# Nanobody design review: archaeal RNase P component 4

Target, RNase P component 4 from Archaea: MGIPRRLRKKKAHQRKQRAIAAQSRLGTILAQPQLFEDILIKSVSRDIWRLSTRHQLGLPSEIKHWICRHCNTLIRPGVSARIRIRNGIRIITCECGKVRRFPLSRLNK

Starting nanobody, numbered sequentially along the chain: QVQLVETGGGLVQPGGSLRLSCTASGFELSSYIPTWYRQAPGKQRELVAVIGYFYGEPNYTDSVRGRFTISRDNTKNMVYLQMNSLKPEDTAVYYCNVLGTASWGQGTQVTVSS

Predicted structure:
Amino acid sequence: MGIPRRLRKKKAHQRKQRAIAAQSRLGTILAQPQLFEDILIKSVSRDIWRLSTRHQLGLPSEIKHWICRHCNTLIRPGVSARIRIRNGIRIITCECGKVRRFPLSRLNK
Amino acid sequence: QVQLVETGGGLVQPGGSLRLSCTASGFELSSYIPTWYRQAPGKQRELVAVIGYFYGEPNYTDSVRGRFTISRDNTKNMVYLQMNSLKPEDTAVYYCNVLGTASWGQGTQVTVSS
Repeated sequence: MGIPRRLRKKKAHQRKQRAIAAQSRLGTILAQPQLFEDILIKSVSRDIWRLSTRHQLGLPSEIKHWICRHCNTLIRPGVSARIRIRNGIRIITCECGKVRRFPLSRLNK
Repeated sequence: QVQLVETGGGLVQPGGSLRLSCTASGFELSSYIPTWYRQAPGKQRELVAVIGYFYGEPNYTDSVRGRFTISRDNTKNMVYLQMNSLKPEDTAVYYCNVLGTASWGQGTQVTVSS
């Protein structure tokens, strides 16, 4: 190999550390989406998803279930998604059409 | 010192083009998400364009989509806004910013007039 192994590992580590820092910044923005324009939140949401996937970081736990798996945008009831409750099940429909269903904790323990 | 300096504004006729530049100093632009905003007289500042951190695609407000292009050059610590097919309603002071900061520069005036 043309590049020493230790230098290649150092560059990979630095890229991952920058990605972790970026994920933290993006997560802070997504925690208060009402403070920002909708197209900006959509951009940040797709960026955090792609960043986390590319660097195998996992999404921050507080937003992990609120990113649409299909279009990678933040699920925002009344803005980018609809929420309905039927028979003890919360039904979330993203504007892209993807539907998620999960039981309400008290009704479906 | 952390600074963002906008350049490239001017007077242009309808249908014309301008390229705005934003030079960042005091921090690595590659670690942030650049945006362009604009503010017309008597109006609130509005988002124009955003470009993602690593792998995000550019996005635009509907009024400029297809006419404006945001780009970045991390090696020069710069972000750009190419503005084509300019209209009188694009007249405004244009500001670059990095998402999540309250720091604003002086902006650069764009005037589209016959």

All structures and binding effects here are computed rather than measured, and may be mistaken.

## 1. T35S and F54L

Together, T35S in CDR1 and F54L in CDR2 are predicted to diminish binding sharply. In the starting design, Thr35 only grazes target Leu40, while Phe54 lies against target Leu51. Both replacements remove hydrophobic surface, but the mutant cannot be placed reliably on the target, so the cause is unclear. The starting design remains the incumbent.

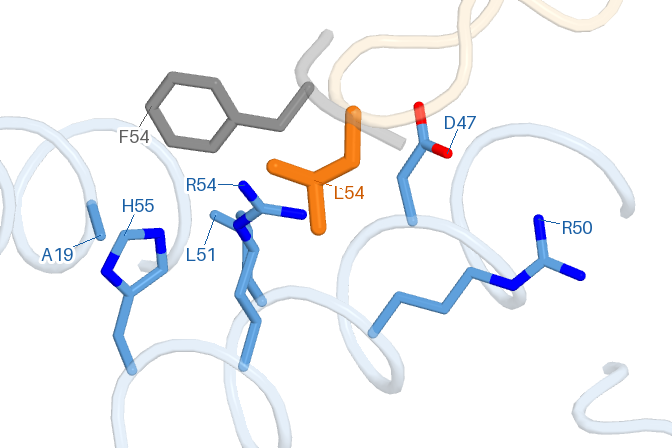
F54L near target Leu51, Arg54 and His55, with the old side chain gray, the new one orange and target residues blue, as in all close-ups. Throughout, dashed lines are the polar contacts of just the one model drawn; the description keeps to bonds found in a majority of the models.

## 2. N59F

With N59F in CDR2, predicted binding is greatly reduced. Asn59 makes only marginal contact with target Ile39. A phenyl ring might seem a good partner for isoleucine, yet no dependable binding mode emerges. The site may lack room for a ring or need a polar group.

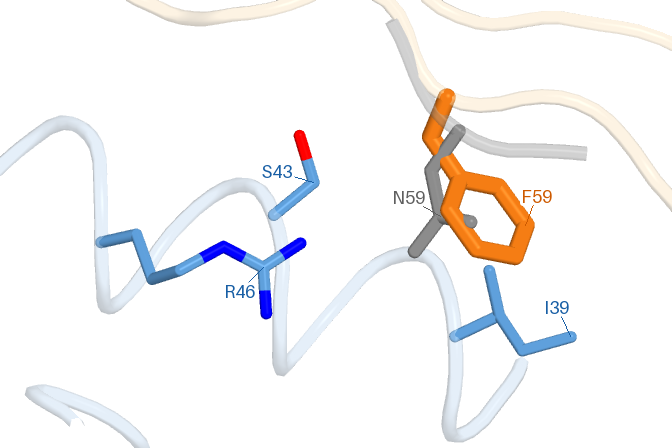
N59F beside target Ile39, Ser43 and Arg46.

## 3. Y53W and N59L

The CDR2 pair Y53W and N59L is predicted to be very harmful. Tyr53 sits against target Ala22 and Leu51, and its backbone hydrogen-bonds to target Asp47. The mutant enlarges this ring and makes position 59 nonpolar again. Its placement is uncertain, and either change could be responsible.

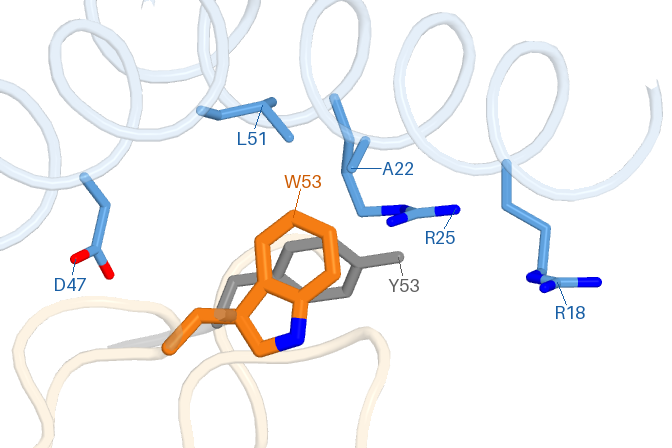
Y53W among target Ala22, Asp47 and Leu51.

## 4. G52R and Y55V

Predicted binding is strongly reduced by G52R and Y55V, both in CDR2. Gly52 just reaches target Asp47. Tyr55 rests against target Arg50, Leu51 and Arg54, hydrogen-bonding to His55 and, through its backbone, to Arg50. Valine lacks that reach, and the new arginine may be repelled by the target's own, although no trustworthy complex is available to confirm either idea.

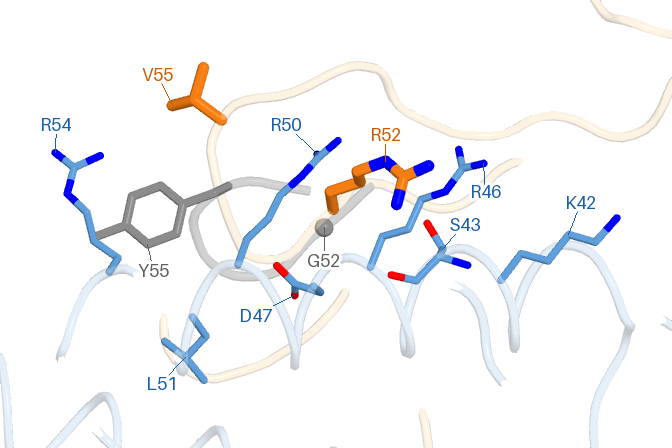
Y55V and G52R near target Asp47, Arg50 and Arg54, with the mutant laid onto the incumbent's pose.

## 5. N59Y

N59Y alone is predicted to diminish binding severely. The light contact between Asn59 and target Ile39 gives way to an ill-defined complex, as with phenylalanine. A hydroxyl does not rescue the ring, which suggests that size or shape matters at this seemingly peripheral position.

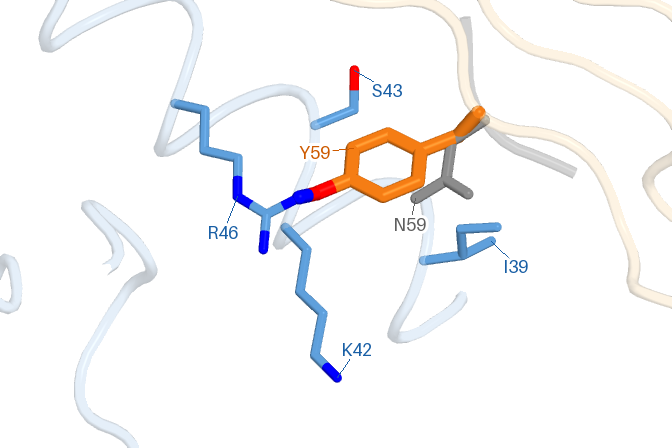
N59Y near target Ile39, Lys42, Ser43 and Arg46.

## 6. S31V, Y32D and G56Y

Combining S31V and Y32D in CDR1 with G56Y in CDR2 is predicted to be harmful. Target Arg25 normally hydrogen-bonds to the Ser31 backbone and lies against the Tyr32 ring, while the Gly56 backbone bonds to target Asp47. The mutant has no reliable pose. Losing the ring or constraining the glycine turn could each contribute.

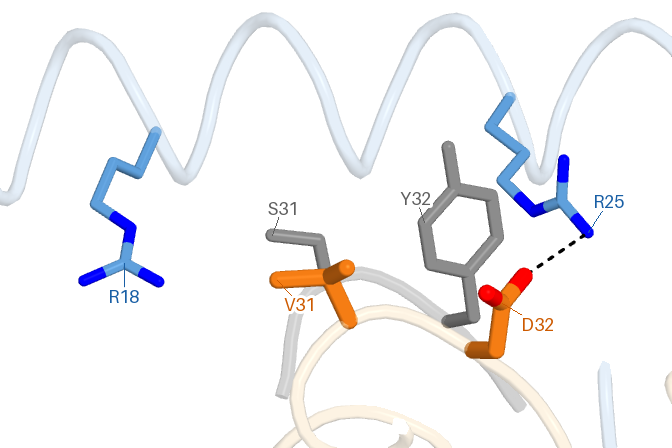
S31V and Y32D beside target Arg18 and Arg25.

## 7. S31Y, Y53W and G56E

For S31Y, Y53W and G56E together, predicted binding is much reduced. All the original residues make backbone hydrogen bonds, Ser31 to target Arg25 and the others to target Asp47. Added bulk could disturb this close approach, and Glu56 might repel Asp47, but the mutant's position is too uncertain to tell.

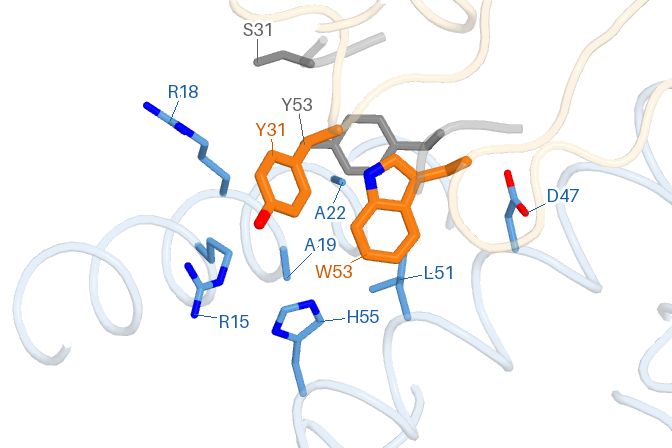
Y53W and S31Y near target Arg18, Ala22, Asp47 and Leu51.

## 8. I33P and Y53L

I33P in CDR1, paired with Y53L, is predicted to diminish binding. Pro33 keeps the contact Ile33 has with target Leu26. Leu53 touches target Asp47 and preserves the backbone bond, but gives up Ala22 and Leu51. In CDR3, Leu99 also loses target Phe36. Thinner hydrophobic contact may explain the decline, though neither replacement is isolated.

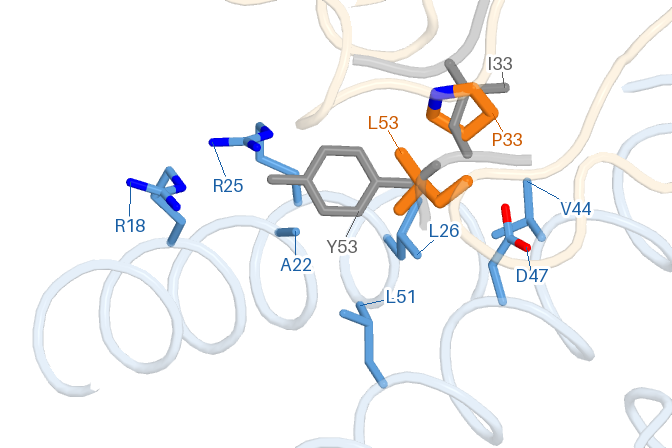
Y53L and I33P near target Ala22, Leu26, Asp47 and Leu51.

## 9. Y32D, T35I and Y55F

The mutant carrying Y32D, T35I and Y55F has greatly reduced predicted binding. It removes the ring beside target Arg25, enlarges the residue near target Leu40, and deletes the hydroxyl that can bond to target His55. With no credible complex, these effects cannot be separated. The starting design is still the incumbent.

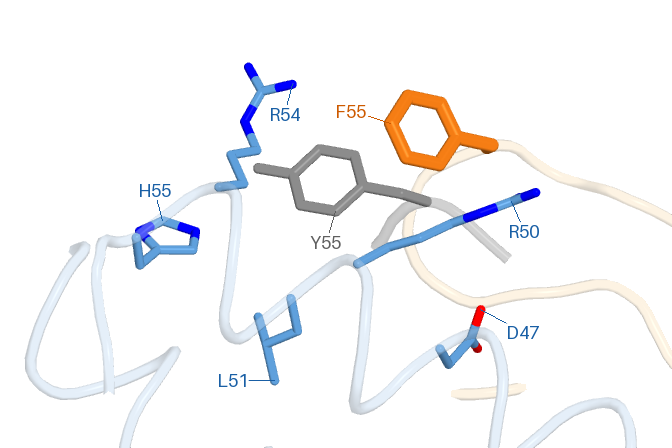
Y55F among target Arg50, Leu51, Arg54 and His55.

## 10. S31D

S31D is predicted to boost binding. Asp31 keeps the backbone hydrogen bond to target Arg25 and adds close contact and a salt bridge with target Arg18. The likely benefit is charge complementarity: a short acidic side chain meets an arginine-rich helix without sacrificing the existing bond. This mutant becomes the incumbent.

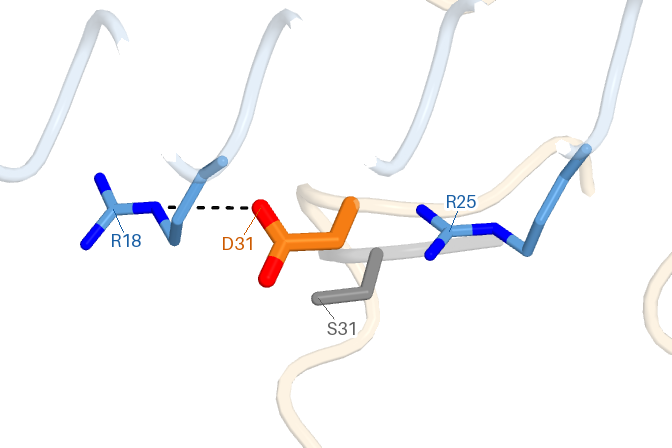
S31D with target Arg18 and Arg25.

## 11. Y32W, I33L and Y53S

With Y32W, I33L and Y53S, predicted binding is improved. Trp32 takes over the contact with target Arg25, offering a broader ring that suits arginine's flat, charged end. Ile33 touches target Leu26, Val44 and Asp47 in the incumbent, whereas Leu33 meets Ser43 and Val44. Ser53 surrenders the tyrosine's packing, including Ala22 and Leu51, but adds a side-chain hydrogen bond to Asp47 alongside the backbone one. Nearby, Tyr55 replaces Phe54 against target Arg54.

A small hydrogen-bond donor may suit Asp47 better than the tryptophan or leucine tried at position 53, but the gain belongs to the whole set, which is carried forward.

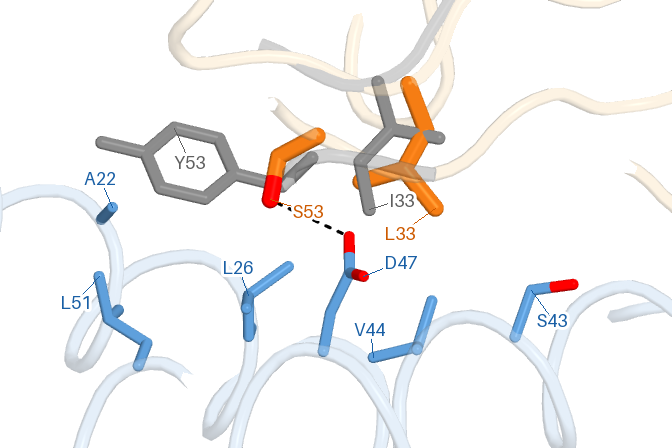
Y53S and I33L near target Leu26, Ser43, Val44 and Asp47.

## 12. T35Y, V50P and Y55R

T35Y, V50P and Y55R are predicted to be highly harmful in combination. Thr35 skims target Leu40, Val50 in CDR2 contacts Leu40 and Ser43, and Tyr55 engages Arg50 and Arg54. The mutant finds no convincing placement. Tyr35 could crowd the interface, proline could distort its strand, and Arg55 would face positive charges.

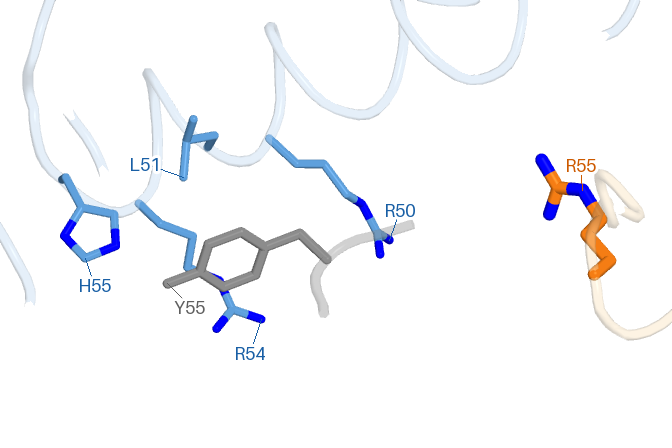
Y55R near target Arg50, Arg54 and His55, with the mutant laid onto the incumbent's pose.

## 13. T35L, G52E and Y55D

Predicted binding is essentially unchanged by T35L, G52E and Y55D. Leu35 remains marginal to target Leu40. Glu52 forms salt bridges with target Arg46 and Arg50, but also presses against the similarly charged Asp47. Asp55 exchanges the tyrosine's packing and backbone bond for salt bridges to Arg50 and Arg54, and Val50 loses target Ser43. Attraction may be offset by repulsion and lost packing. The incumbent stays.

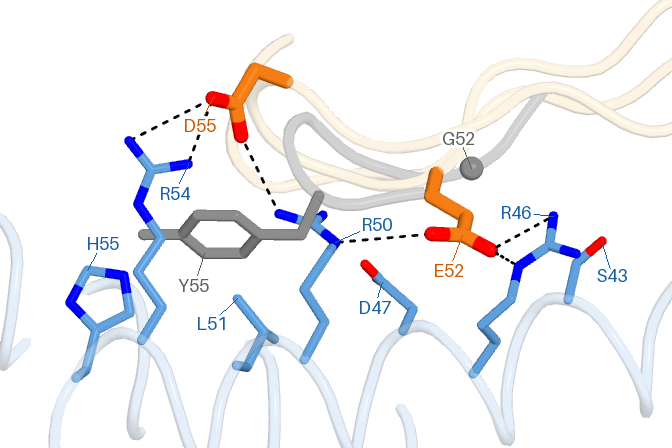
G52E and Y55D among target Arg46, Asp47, Arg50 and Arg54.

## 14. S30E and D31G

The CDR1 pair S30E and D31G is predicted to be helpful. Ser30 hydrogen-bonds to target Arg18, while the longer Glu30 lies along Arg15 and forms salt bridges with both arginines. Gly31 relinquishes Arg18 but keeps the backbone bond to Arg25. Elsewhere, Phe54 gains target Arg15 and His55, Glu57 gains a salt bridge to target Arg46, and Val50 loses Ser43.

The negative charge appears better placed at position 30, although glycine's flexibility may also contribute. This mutant is the new incumbent.

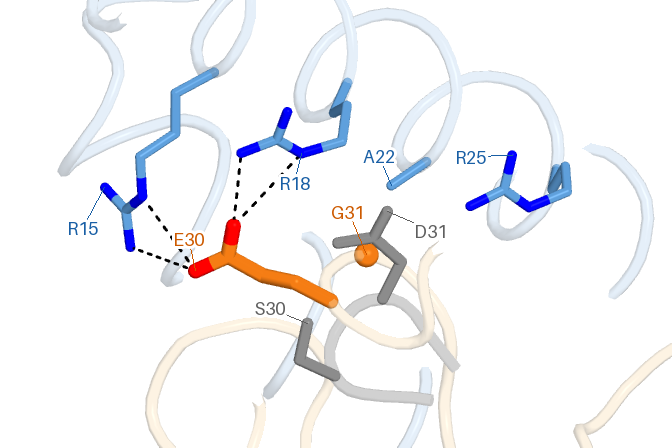
D31G and S30E beside target Arg15, Arg18 and Arg25.

## 15. F54I and Y55Q

Predicted binding is reduced with F54I and Y55Q. Phe54 spans target Arg15, Arg18, Ala19 and His55, whereas Ile54 reaches only Leu51. Gln55 holds no lasting contact where Tyr55 engages Arg50, Leu51, Arg54 and His55. Binder Glu28 and Glu30 also lose interactions with Arg18. The rings seem to support the neighboring loop, and unlike Asp55, glutamine offers no compensating charge.

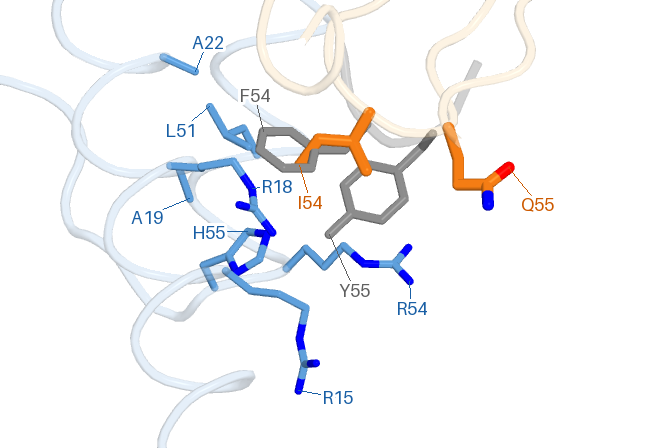
F54I and Y55Q near target Arg15, Arg18, Leu51 and His55.

## 16. L33Y

L33Y is predicted to diminish binding substantially. Tyr33 retains the incumbent's contacts with target Leu26, Val44 and Asp47, adds Ser43, and hydrogen-bonds to the backbone of Ser43 and Val44. Phe54 gains target Leu51. However, Glu30 loses its salt bridge to target Arg15, Phe54 leaves that arginine too, and Glu28 loses Arg18. The larger ring may shift the loops, so local gains come at a cost elsewhere.

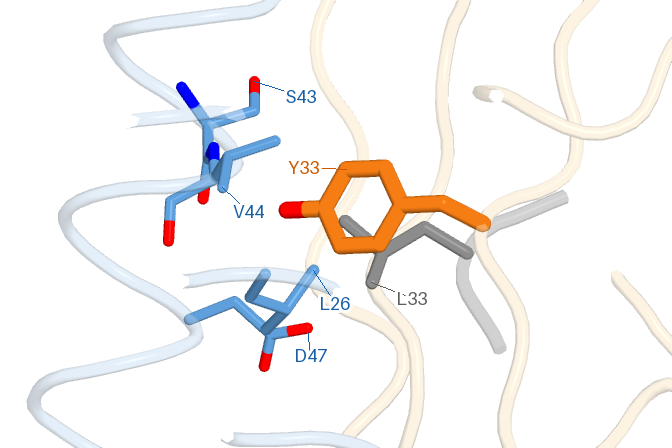
L33Y among target Leu26, Ser43, Val44 and Asp47.

## What this target favors

The best design is mutant 14, carrying S30E, S31G, Y32W, I33L and Y53S. Its predicted binding is greatly improved over the start, with a confidently modelled interface.

Final sequence: QVQLVETGGGLVQPGGSLRLSCTASGFELEGWLPTWYRQAPGKQRELVAVIGSFYGEPNYTDSVRGRFTISRDNTKNMVYLQMNSLKPEDTAVYYCNVLGTASWGQGTQVTVSS

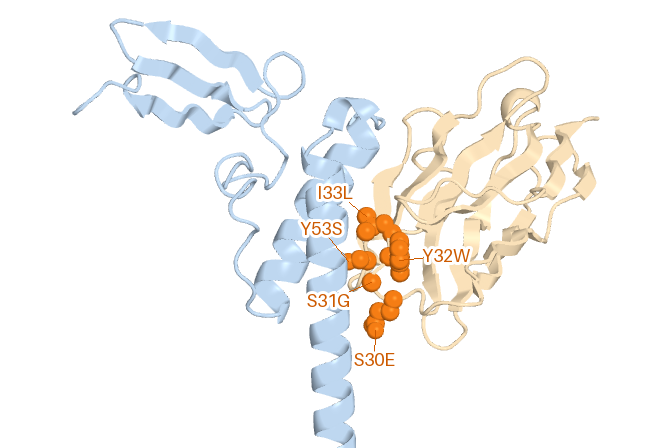
The final complex, with the target pale blue, the binder pale orange and side chains that differ from the start as orange spheres.

The predictions favor acidic residues facing the target's arginines: Glu30 for Arg15 and Arg18, and Glu57 for Arg46 and Arg50. They also favor aromatic rings along these basic helices, with Trp32 against Arg25 and Phe54 and Tyr55 covering the region around Arg15, Arg54 and His55. Small residues suit positions 31 and 53, where Gly31 bonds to Arg25 through its backbone and Ser53 bonds to Asp47.

Aliphatic side chains serve the target's hydrophobic patch: Leu33 for Leu26 and Val44, Leu47 and Val50 around Leu40, and Leu99 for Ile29, Phe36 and Leu40. Framework Tyr37 hydrogen-bonds to target Glu37, and Asn59 fits against Ile39 while bonding to Ser43.

The clearest things to avoid, each tested alone, are tyrosine at position 33 and phenylalanine or tyrosine at 59. Combined replacements also caution against arginine at 52 or 55, aspartate at 32, and removing the rings at 54 and 55 together. Extra salt bridges bring no predicted gain in the mutant that also crowds an acid against target Asp47.